Student: The target is an RNA methyltransferase substrate-binding domain-containing protein from Campylobacter, possibly just one domain of it, and the design is a 71-residue minibinder.

Target: MIIYGKQLFLHIIKNYKKNVKTVYLAKECDKALFSQIVGVGAPIKRVDNQKAQALARGGNHQGFLAEVKEFEFKSIDEIKKQNFIAVLCGLSDVGNIGAIVRTAYALGCGGIVVVAKNLAMEGILRASSAAAYEANIALVED

Starting design: SRADELIAELARLGPNVLVFRPKKVVSVGGKEPLFRADASYDPETNELRVRFTSRDPALAARLNEAFGLDQ

Computed backbone of the complex, before any changes:
Amino acid sequence: MIIYGKQLFLHIIKNYKKNVKTVYLAKECDKALFSQIVGVGAPIKRVDNQKAQALARGGNHQGFLAEVKEFEFKSIDEIKKQNFIAVLCGLSDVGNIGAIVRTAYALGCGGIVVVAKNLAMEGILRASSAAAYEANIALVED
Amino acid sequence: SRADELIAELARLGPNVLVFRPKKVVSVGGKEPLFRADASYDPETNELRVRFTSRDPALAARLNEAFGLDQ
């Protein structure tokens, strides 16, 4: 899974560096930031803007991208054990879904079920400020 | 639908369940819910607003305080 954009990138390398498989840089960065990126311990690949644009699938990468571990969904059985559950049904906007995930997690929701065919988890991570890494999320198809 | 069957099953298990749909948010609970949630979602601002009620007023106060509703 490719995450991109300076804000999400900086948050991931600071707080979730163990999830980082590869860093892609399409922009020069200052010495302090580069030292922090080296501290992640993942391979660093310099790429041109064309490659960066392709990795971001046309998104605004701002010169900062990373390949991260694929998201691991929880089973429904794991969600059933929780005493406060949110179910997101018929929602398709990743911005809306991510905002609900962030808010529900912050409010003590122990399990989140998303009813959808698929989820763009890069968008969910962005819109949730990476709270989706902390939340127990199951994906079920209707 | 399969989603409705899942929501009904979760509600029977006894947890408090908050269901988000495109135009409404509802709470469902088991046989003796600890609280009820009445929520609205604003898709333009991506803001969730939740008000909790409970037969335990201390629980309701804690939930409303934690979730940013008028305390």

How does it sit?

Tutor: All structures and outcomes here are computed, with no experimental check. The binder's first strand pairs with a target strand: binder Asn16, Leu18 and Phe20 make backbone hydrogen bonds along target Asn83, Ile85, Val87 and Cys89. The binder's first helix lies against target Ile76, Lys80, Ile85, Val87 and Val115, while its second reaches target Leu107. Each round edits the parent, meaning the best design so far.

Student: True or false: the L10M, F67M variant would outperform the parent.

Tutor: False, it is predicted to underperform. In the parent, Leu10 rests on target Lys80 and Ile85, and Phe67 on target Leu107. The variant has no reliable placement. Flexible methionines may fill these spots less snugly, but either edit could be responsible.

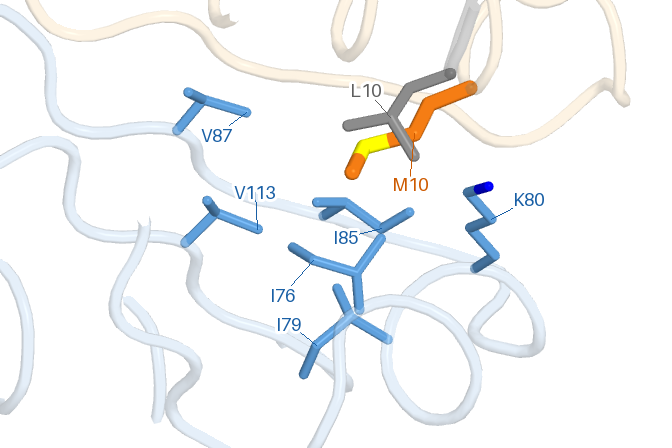
L10M near target Ile76, Lys80 and Ile85, with the old side chain gray, the new one orange and target residues blue. Only one of the repeated predictions is pictured each time, with dashes for its possible hydrogen bonds; the text counts only contacts that most of the models share.

Student: Is R21K favourable or unfavourable for binding?

Tutor: Neither; the prediction looks neutral, so the parent stays. Binder Arg21, in the first strand, lies against target Cys89. Lysine keeps the positive charge but only grazes Cys89 and nearby Leu91, while binder Val19 gains contact with target Val87.

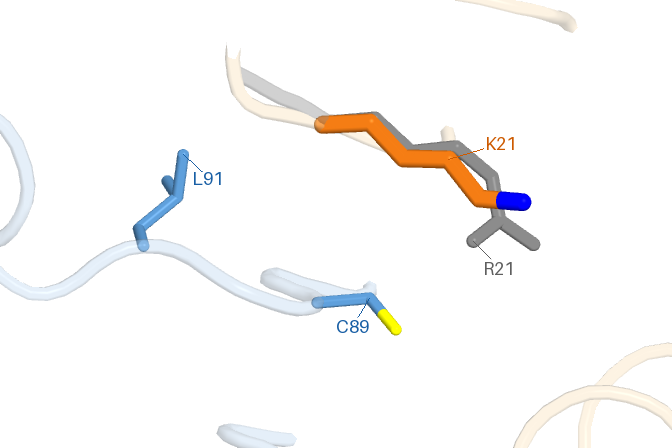
R21K beside target Cys89 and Leu91.

Student: True or false: L18E would boost affinity.

Tutor: False; predicted affinity falls sharply. Binder Leu18 makes backbone hydrogen bonds with target Ile85 and Val87, and the variant finds no dependable pose. Glutamate has the same backbone groups, so the likely trouble is its side chain, which brings a charge into hydrophobic surroundings.

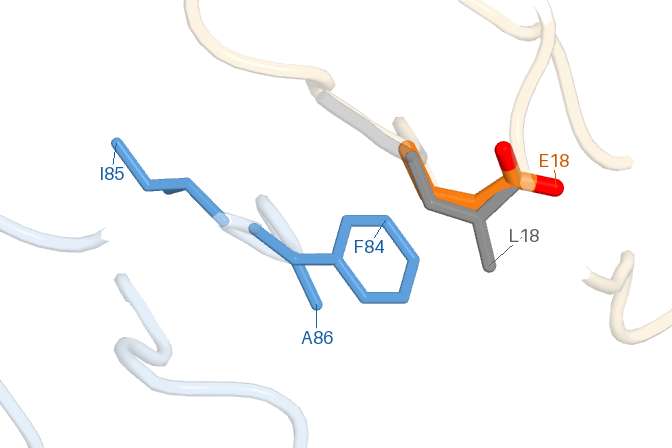
L18E beside target Phe84, Ile85 and Ala86.

Student: Does I7M tend to improve or spoil binding?

Tutor: It is predicted to spoil it. Ile7, in the binder's first helix, sits against target Val87, and with methionine the placement becomes uncertain. Both residues are hydrophobic, which suggests that isoleucine's compact, branched shape matters.

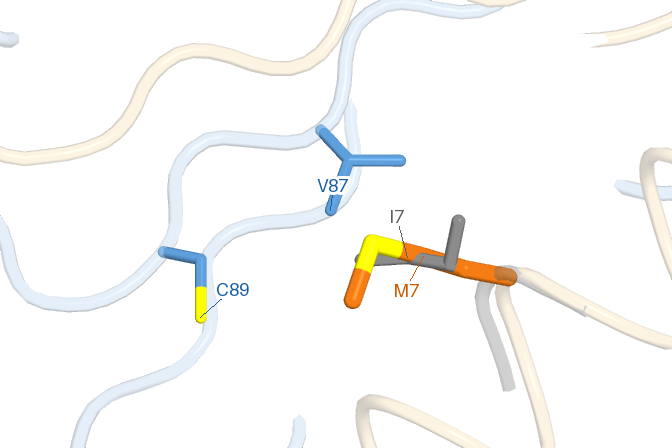
I7M near target Val87 and Cys89.

Student: True or false: N16K with L48N would beat the parent.

Tutor: False, the computed result is worse. Binder Asn16 pairs through its backbone with target Asn83 and Ile85, while Leu48, in the binder's fourth strand, has no lasting target contact. No convincing pose emerges. Lysine might disturb the pairing, or losing leucine might weaken the binder's own fold.

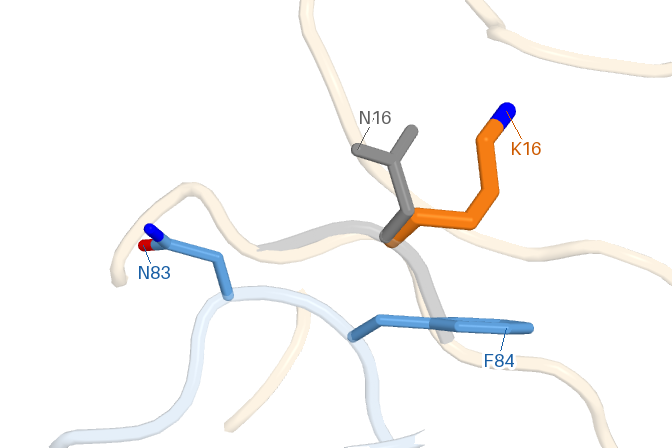
N16K beside target Asn83 and Phe84.

Student: Is P15A favourable or unfavourable?

Tutor: Strongly favourable in the prediction, and it becomes the parent. In the loop before the binder's first strand, proline and alanine both touch target Asn83 and Ile85, so contacts don't explain the gain. Perhaps removing proline's rigid ring lets the strand settle more easily.

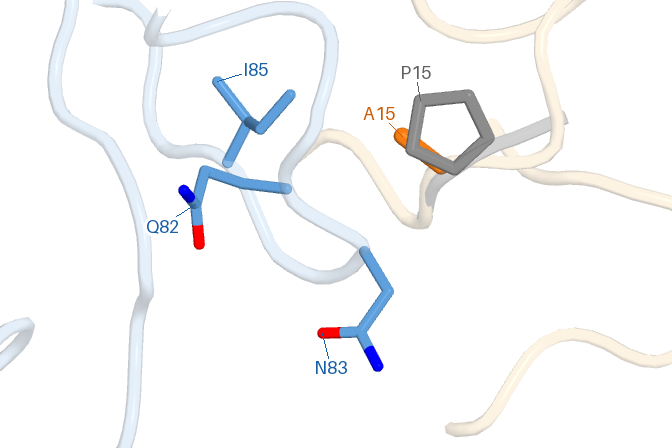
P15A near target Gln82, Asn83 and Ile85.

Student: True or false: F35T with R62Y would raise affinity.

Tutor: False; modelled affinity drops a long way. Phe35, in a binder loop, leans on target Phe84. Arg62, in the second helix, touches target Leu107 and hydrogen-bonds to the backbone of Ala106. Neither replacement keeps a stable contact, and binder Phe67 loses target Ala104. That flank appears to loosen, though the blame can't be divided.

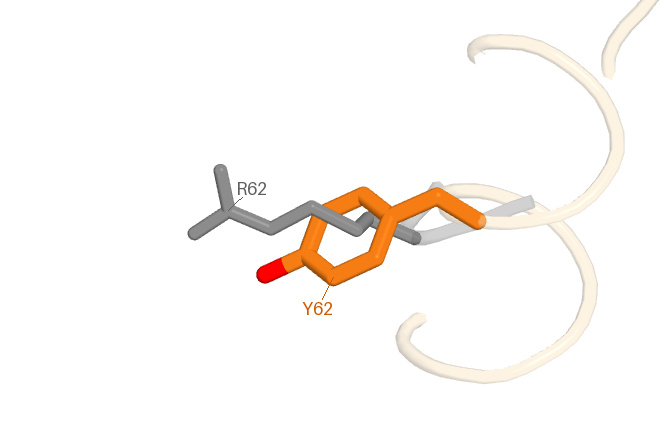
R62Y with the old binder laid onto the new pose, and no target residue close enough to draw.

Student: Does L10F with N16P improve or spoil binding?

Tutor: It is predicted to spoil it badly. Binder Phe10 keeps leucine's partners and adds target Ile76, Ile79, Val87 and Val113. But Pro16, though touching target Phe84, keeps only the backbone bond to Ile85 and loses Asn83; proline has no amide hydrogen to donate. Binder Arg62 and Phe67 also lose contacts. Extra packing evidently doesn't guarantee a better design.

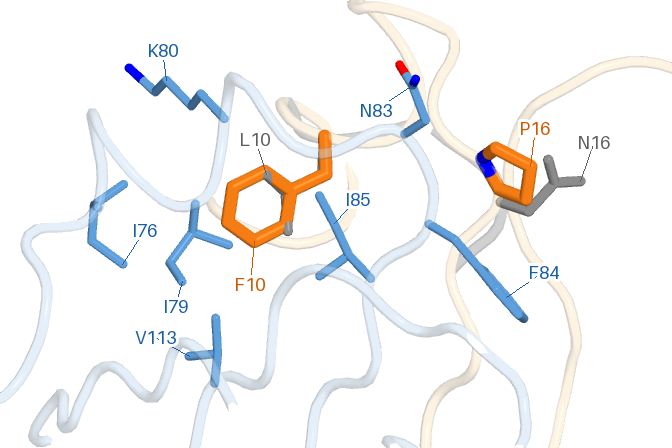
L10F and N16P among target Ile76, Lys80, Asn83, Phe84 and Ile85.

Student: True or false: the L10N, F20Y variant would outperform the parent.

Tutor: False, it is expected to do far worse, and its pose is unresolved. Binder Leu10 covers target Lys80 and Ile85, and Phe20 nestles against target Leu88 and Ile100. Both edits put polar groups into largely greasy sites, where shedding water is probably costly.

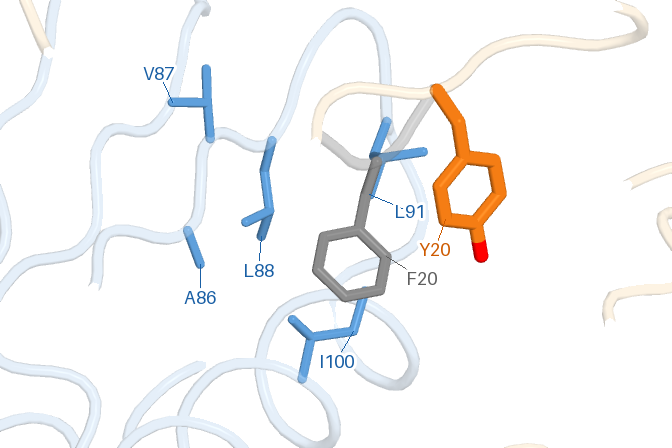
F20Y laid onto the earlier design's pose, near target Leu88, Leu91 and Ile100.

Student: Is E47R favourable or unfavourable?

Tutor: Neither; it is predicted to be neutral, and the parent stays. Position 47, in the binder's fourth strand, makes no persistent target contact with either residue, which probably explains why reversing its charge matters so little.

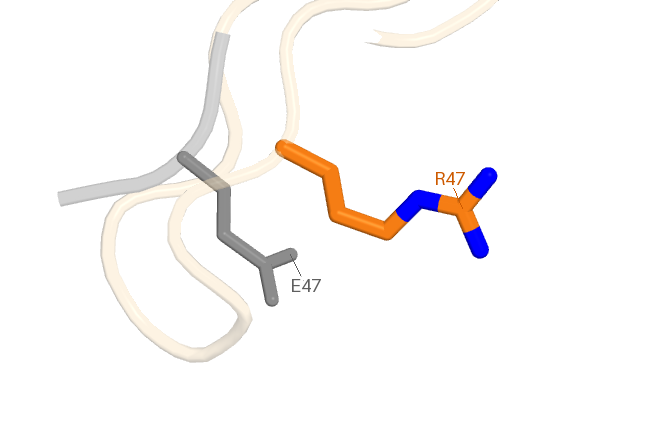
E47R, with no target residue close enough to draw.

Student: True or false: A15N with Q71N would boost affinity.

Tutor: False; computed affinity goes down. Binder Asn15 still touches target Ile85, but trades packing on Asn83 for hydrogen bonds to the backbones of Lys80 and Gln82. Binder Asn16 gains a hydrogen bond to target Asn83, and the binder's terminal residue 71 has no regular contact either way. The new bonds may not repay the loss of bound water, though the edits aren't separated.

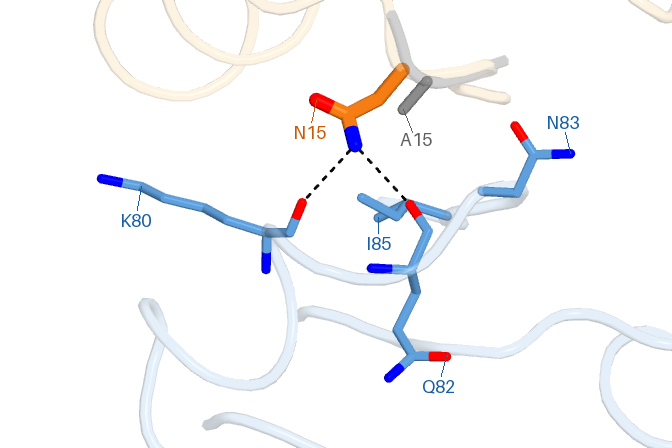
A15N beside target Lys80, Gln82, Asn83 and Ile85.

Student: Does R21K with R62L improve or spoil binding?

Tutor: It is predicted to improve it, and both edits carry forward. Binder Lys21 rests on target Cys89 as arginine does. Leu62 gives up arginine's hydrogen bond to target Ala106 and only brushes Leu107, so the contacts offer no clear reason. R21K alone is neutral on an earlier parent, which points toward R62L without proving it.

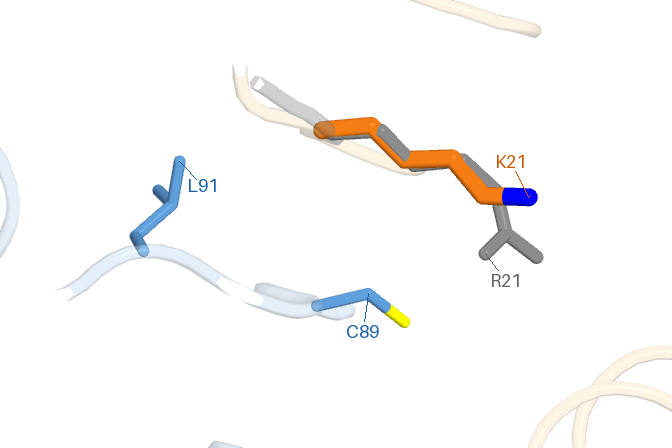
R21K next to target Cys89 and Leu91.

Student: True or false: I7Y with L18W would outdo the parent.

Tutor: False, it is predicted to fall far behind. Binder Ile7 touches target Val87, and Leu18 pairs with target Ile85 and Val87. With both enlarged, no trustworthy pose remains. The rings may crowd the strand pairing.

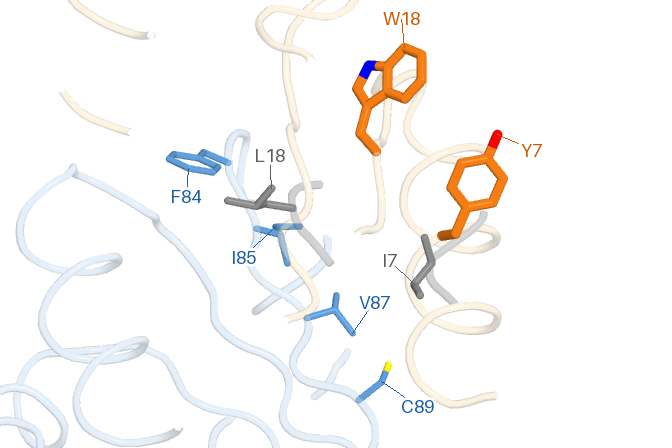
L18W and I7Y laid onto the earlier design's pose, near target Phe84, Ile85, Val87 and Cys89.

Student: Is E32D favourable or unfavourable?

Tutor: Neither; it comes out neutral in the prediction and isn't kept. The edit shortens an acidic side chain in a binder loop, and neither version holds on to the target.

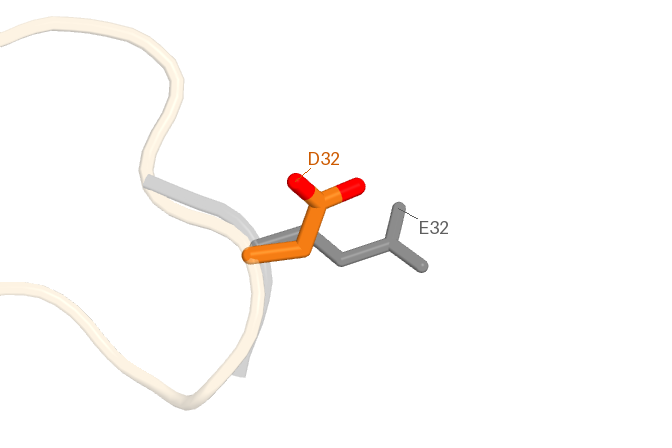
E32D, with no target residue near enough to show.

Student: True or false: V19S with L63T would increase affinity.

Tutor: False; expected affinity drops steeply. Binder Ser19 skims target Val87 and Cys89 just as valine does, while Thr63 loses leucine's light touch on target Phe84 and Leu107. Despite some new contacts elsewhere, binder Ala66 leaves target Leu107, and Phe67 leaves Thr103 and Ala104. Smaller, polar residues may support the first strand and second helix less well.

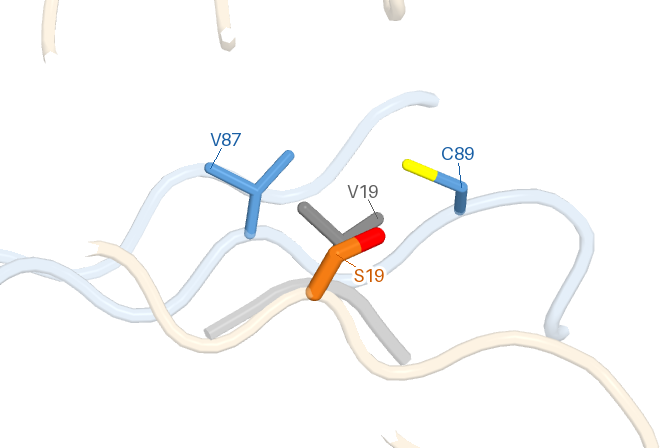
V19S beside target Val87 and Cys89.

Student: Does F20W with K21V improve or spoil binding?

Tutor: It spoils predicted binding severely. Binder Trp20 keeps the backbone bonds to target Val87 and Cys89 and the packing on Leu88 and Ile100. Val21 still meets target Cys89, and binder Leu18 gains target Phe84. These contacts don't account for the loss, though tryptophan may be a strained fit.

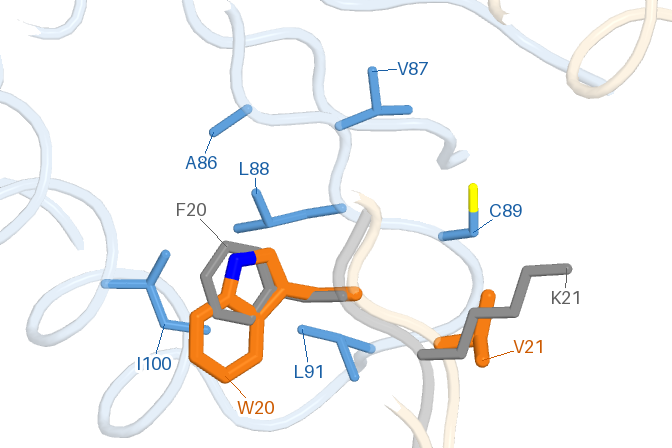
F20W and K21V among target Val87, Leu88, Cys89, Leu91 and Ile100.

Student: True or false: the A3Q, L13W variant would outperform the parent.

Tutor: False, it is predicted to underperform by a wide margin. Binder Gln3 keeps target Val115 and adds Cys89, but both it and binder Arg2 lose their backbone hydrogen bonds to target Asp142. Trp13 lies on target Lys80 as leucine does. Glutamine's bulk may push the start of the helix away, although tryptophan could contribute.

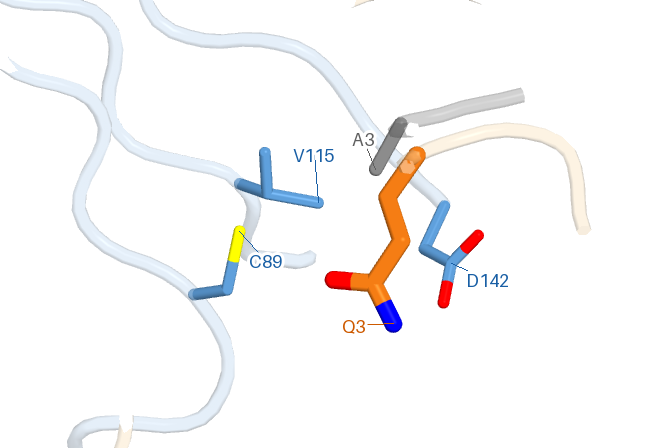
A3Q near target Cys89, Val115 and Asp142.

Student: Is S27A with A66G favourable or unfavourable?

Tutor: Favourable by prediction, and this becomes the parent. Position 27, in the binder's second strand, has no sustained target contact before or after. Binder Ala66 touches target Leu107, whereas Gly66 just grazes Thr103. Losing a methyl group might let the second helix sit closer, but the contacts don't establish that, and neither edit can take sole credit.

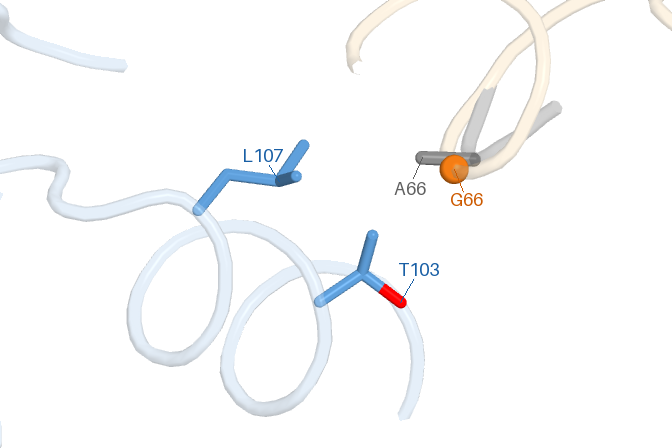
A66G near target Thr103 and Leu107.

Student: True or false: F20R would boost affinity.

Tutor: False; predicted affinity plunges. Binder Phe20 fits against target Leu88 and Ile100, and with arginine there is no credible pose. Burying a charge there is probably costly. With the tyrosine and tryptophan variants, this suggests a site that selects for both hydrophobicity and size.

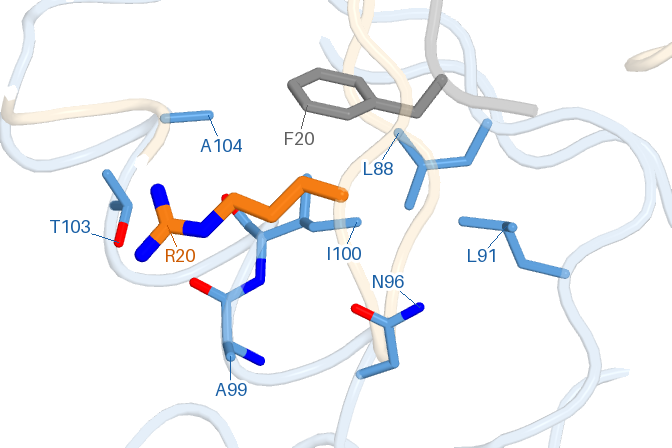
F20R laid onto the earlier design's pose, near target Leu88, Leu91, Asn96 and Ile100.

Student: Which design is best overall?

Tutor: The one carrying P15A, R21K, S27A, R62L and A66G. It is predicted to bind far better than the start, with a confidently modelled interface. Here binder Leu62 rests on target Leu107, and Phe67 spans target Ile100, Thr103, Ala104 and Leu107.

Final design: SRADELIAELARLGANVLVFKPKKVVAVGGKEPLFRADASYDPETNELRVRFTSRDPALAALLNEGFGLDQ

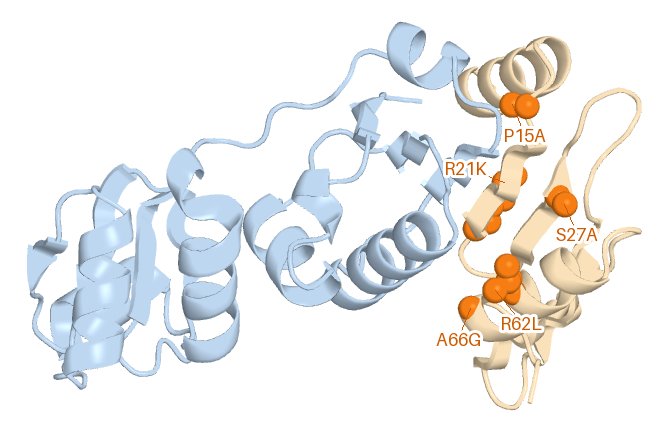
The whole final complex, target pale blue and binder pale orange, with side chains that differ from the start as orange spheres.

Student: So what does this target want from a binder?

Tutor: The predictions favour an unbroken strand pairing, with binder positions 16, 18 and 20 bonded along target Asn83 to Cys89. They favour alanine over proline just before it at 15, leucine at 18, and phenylalanine at 20 against target Leu88 and Ile100.

Hydrophobic packing flanks that strand. On one side, the best design has Ile7 and Leu10 covering target Val87 and Ile85, with a small Ala3 where the helix backbone meets target Asp142. On the other, its Phe35 meets target Phe84, while Leu62 and Phe67 cover the target helix around Leu107, with Gly66 alongside. Binder positions 32 and 47 tolerate the changes tried, and 21 accepts arginine or lysine.

The clearest things to avoid are charge at binder positions 18 and 20, and methionine at 7. On weaker evidence from paired edits, the predictions also disfavour proline at 16, larger side chains at 3, 7, 18 and 20, and polar replacements at 10, 19, 35 and 63.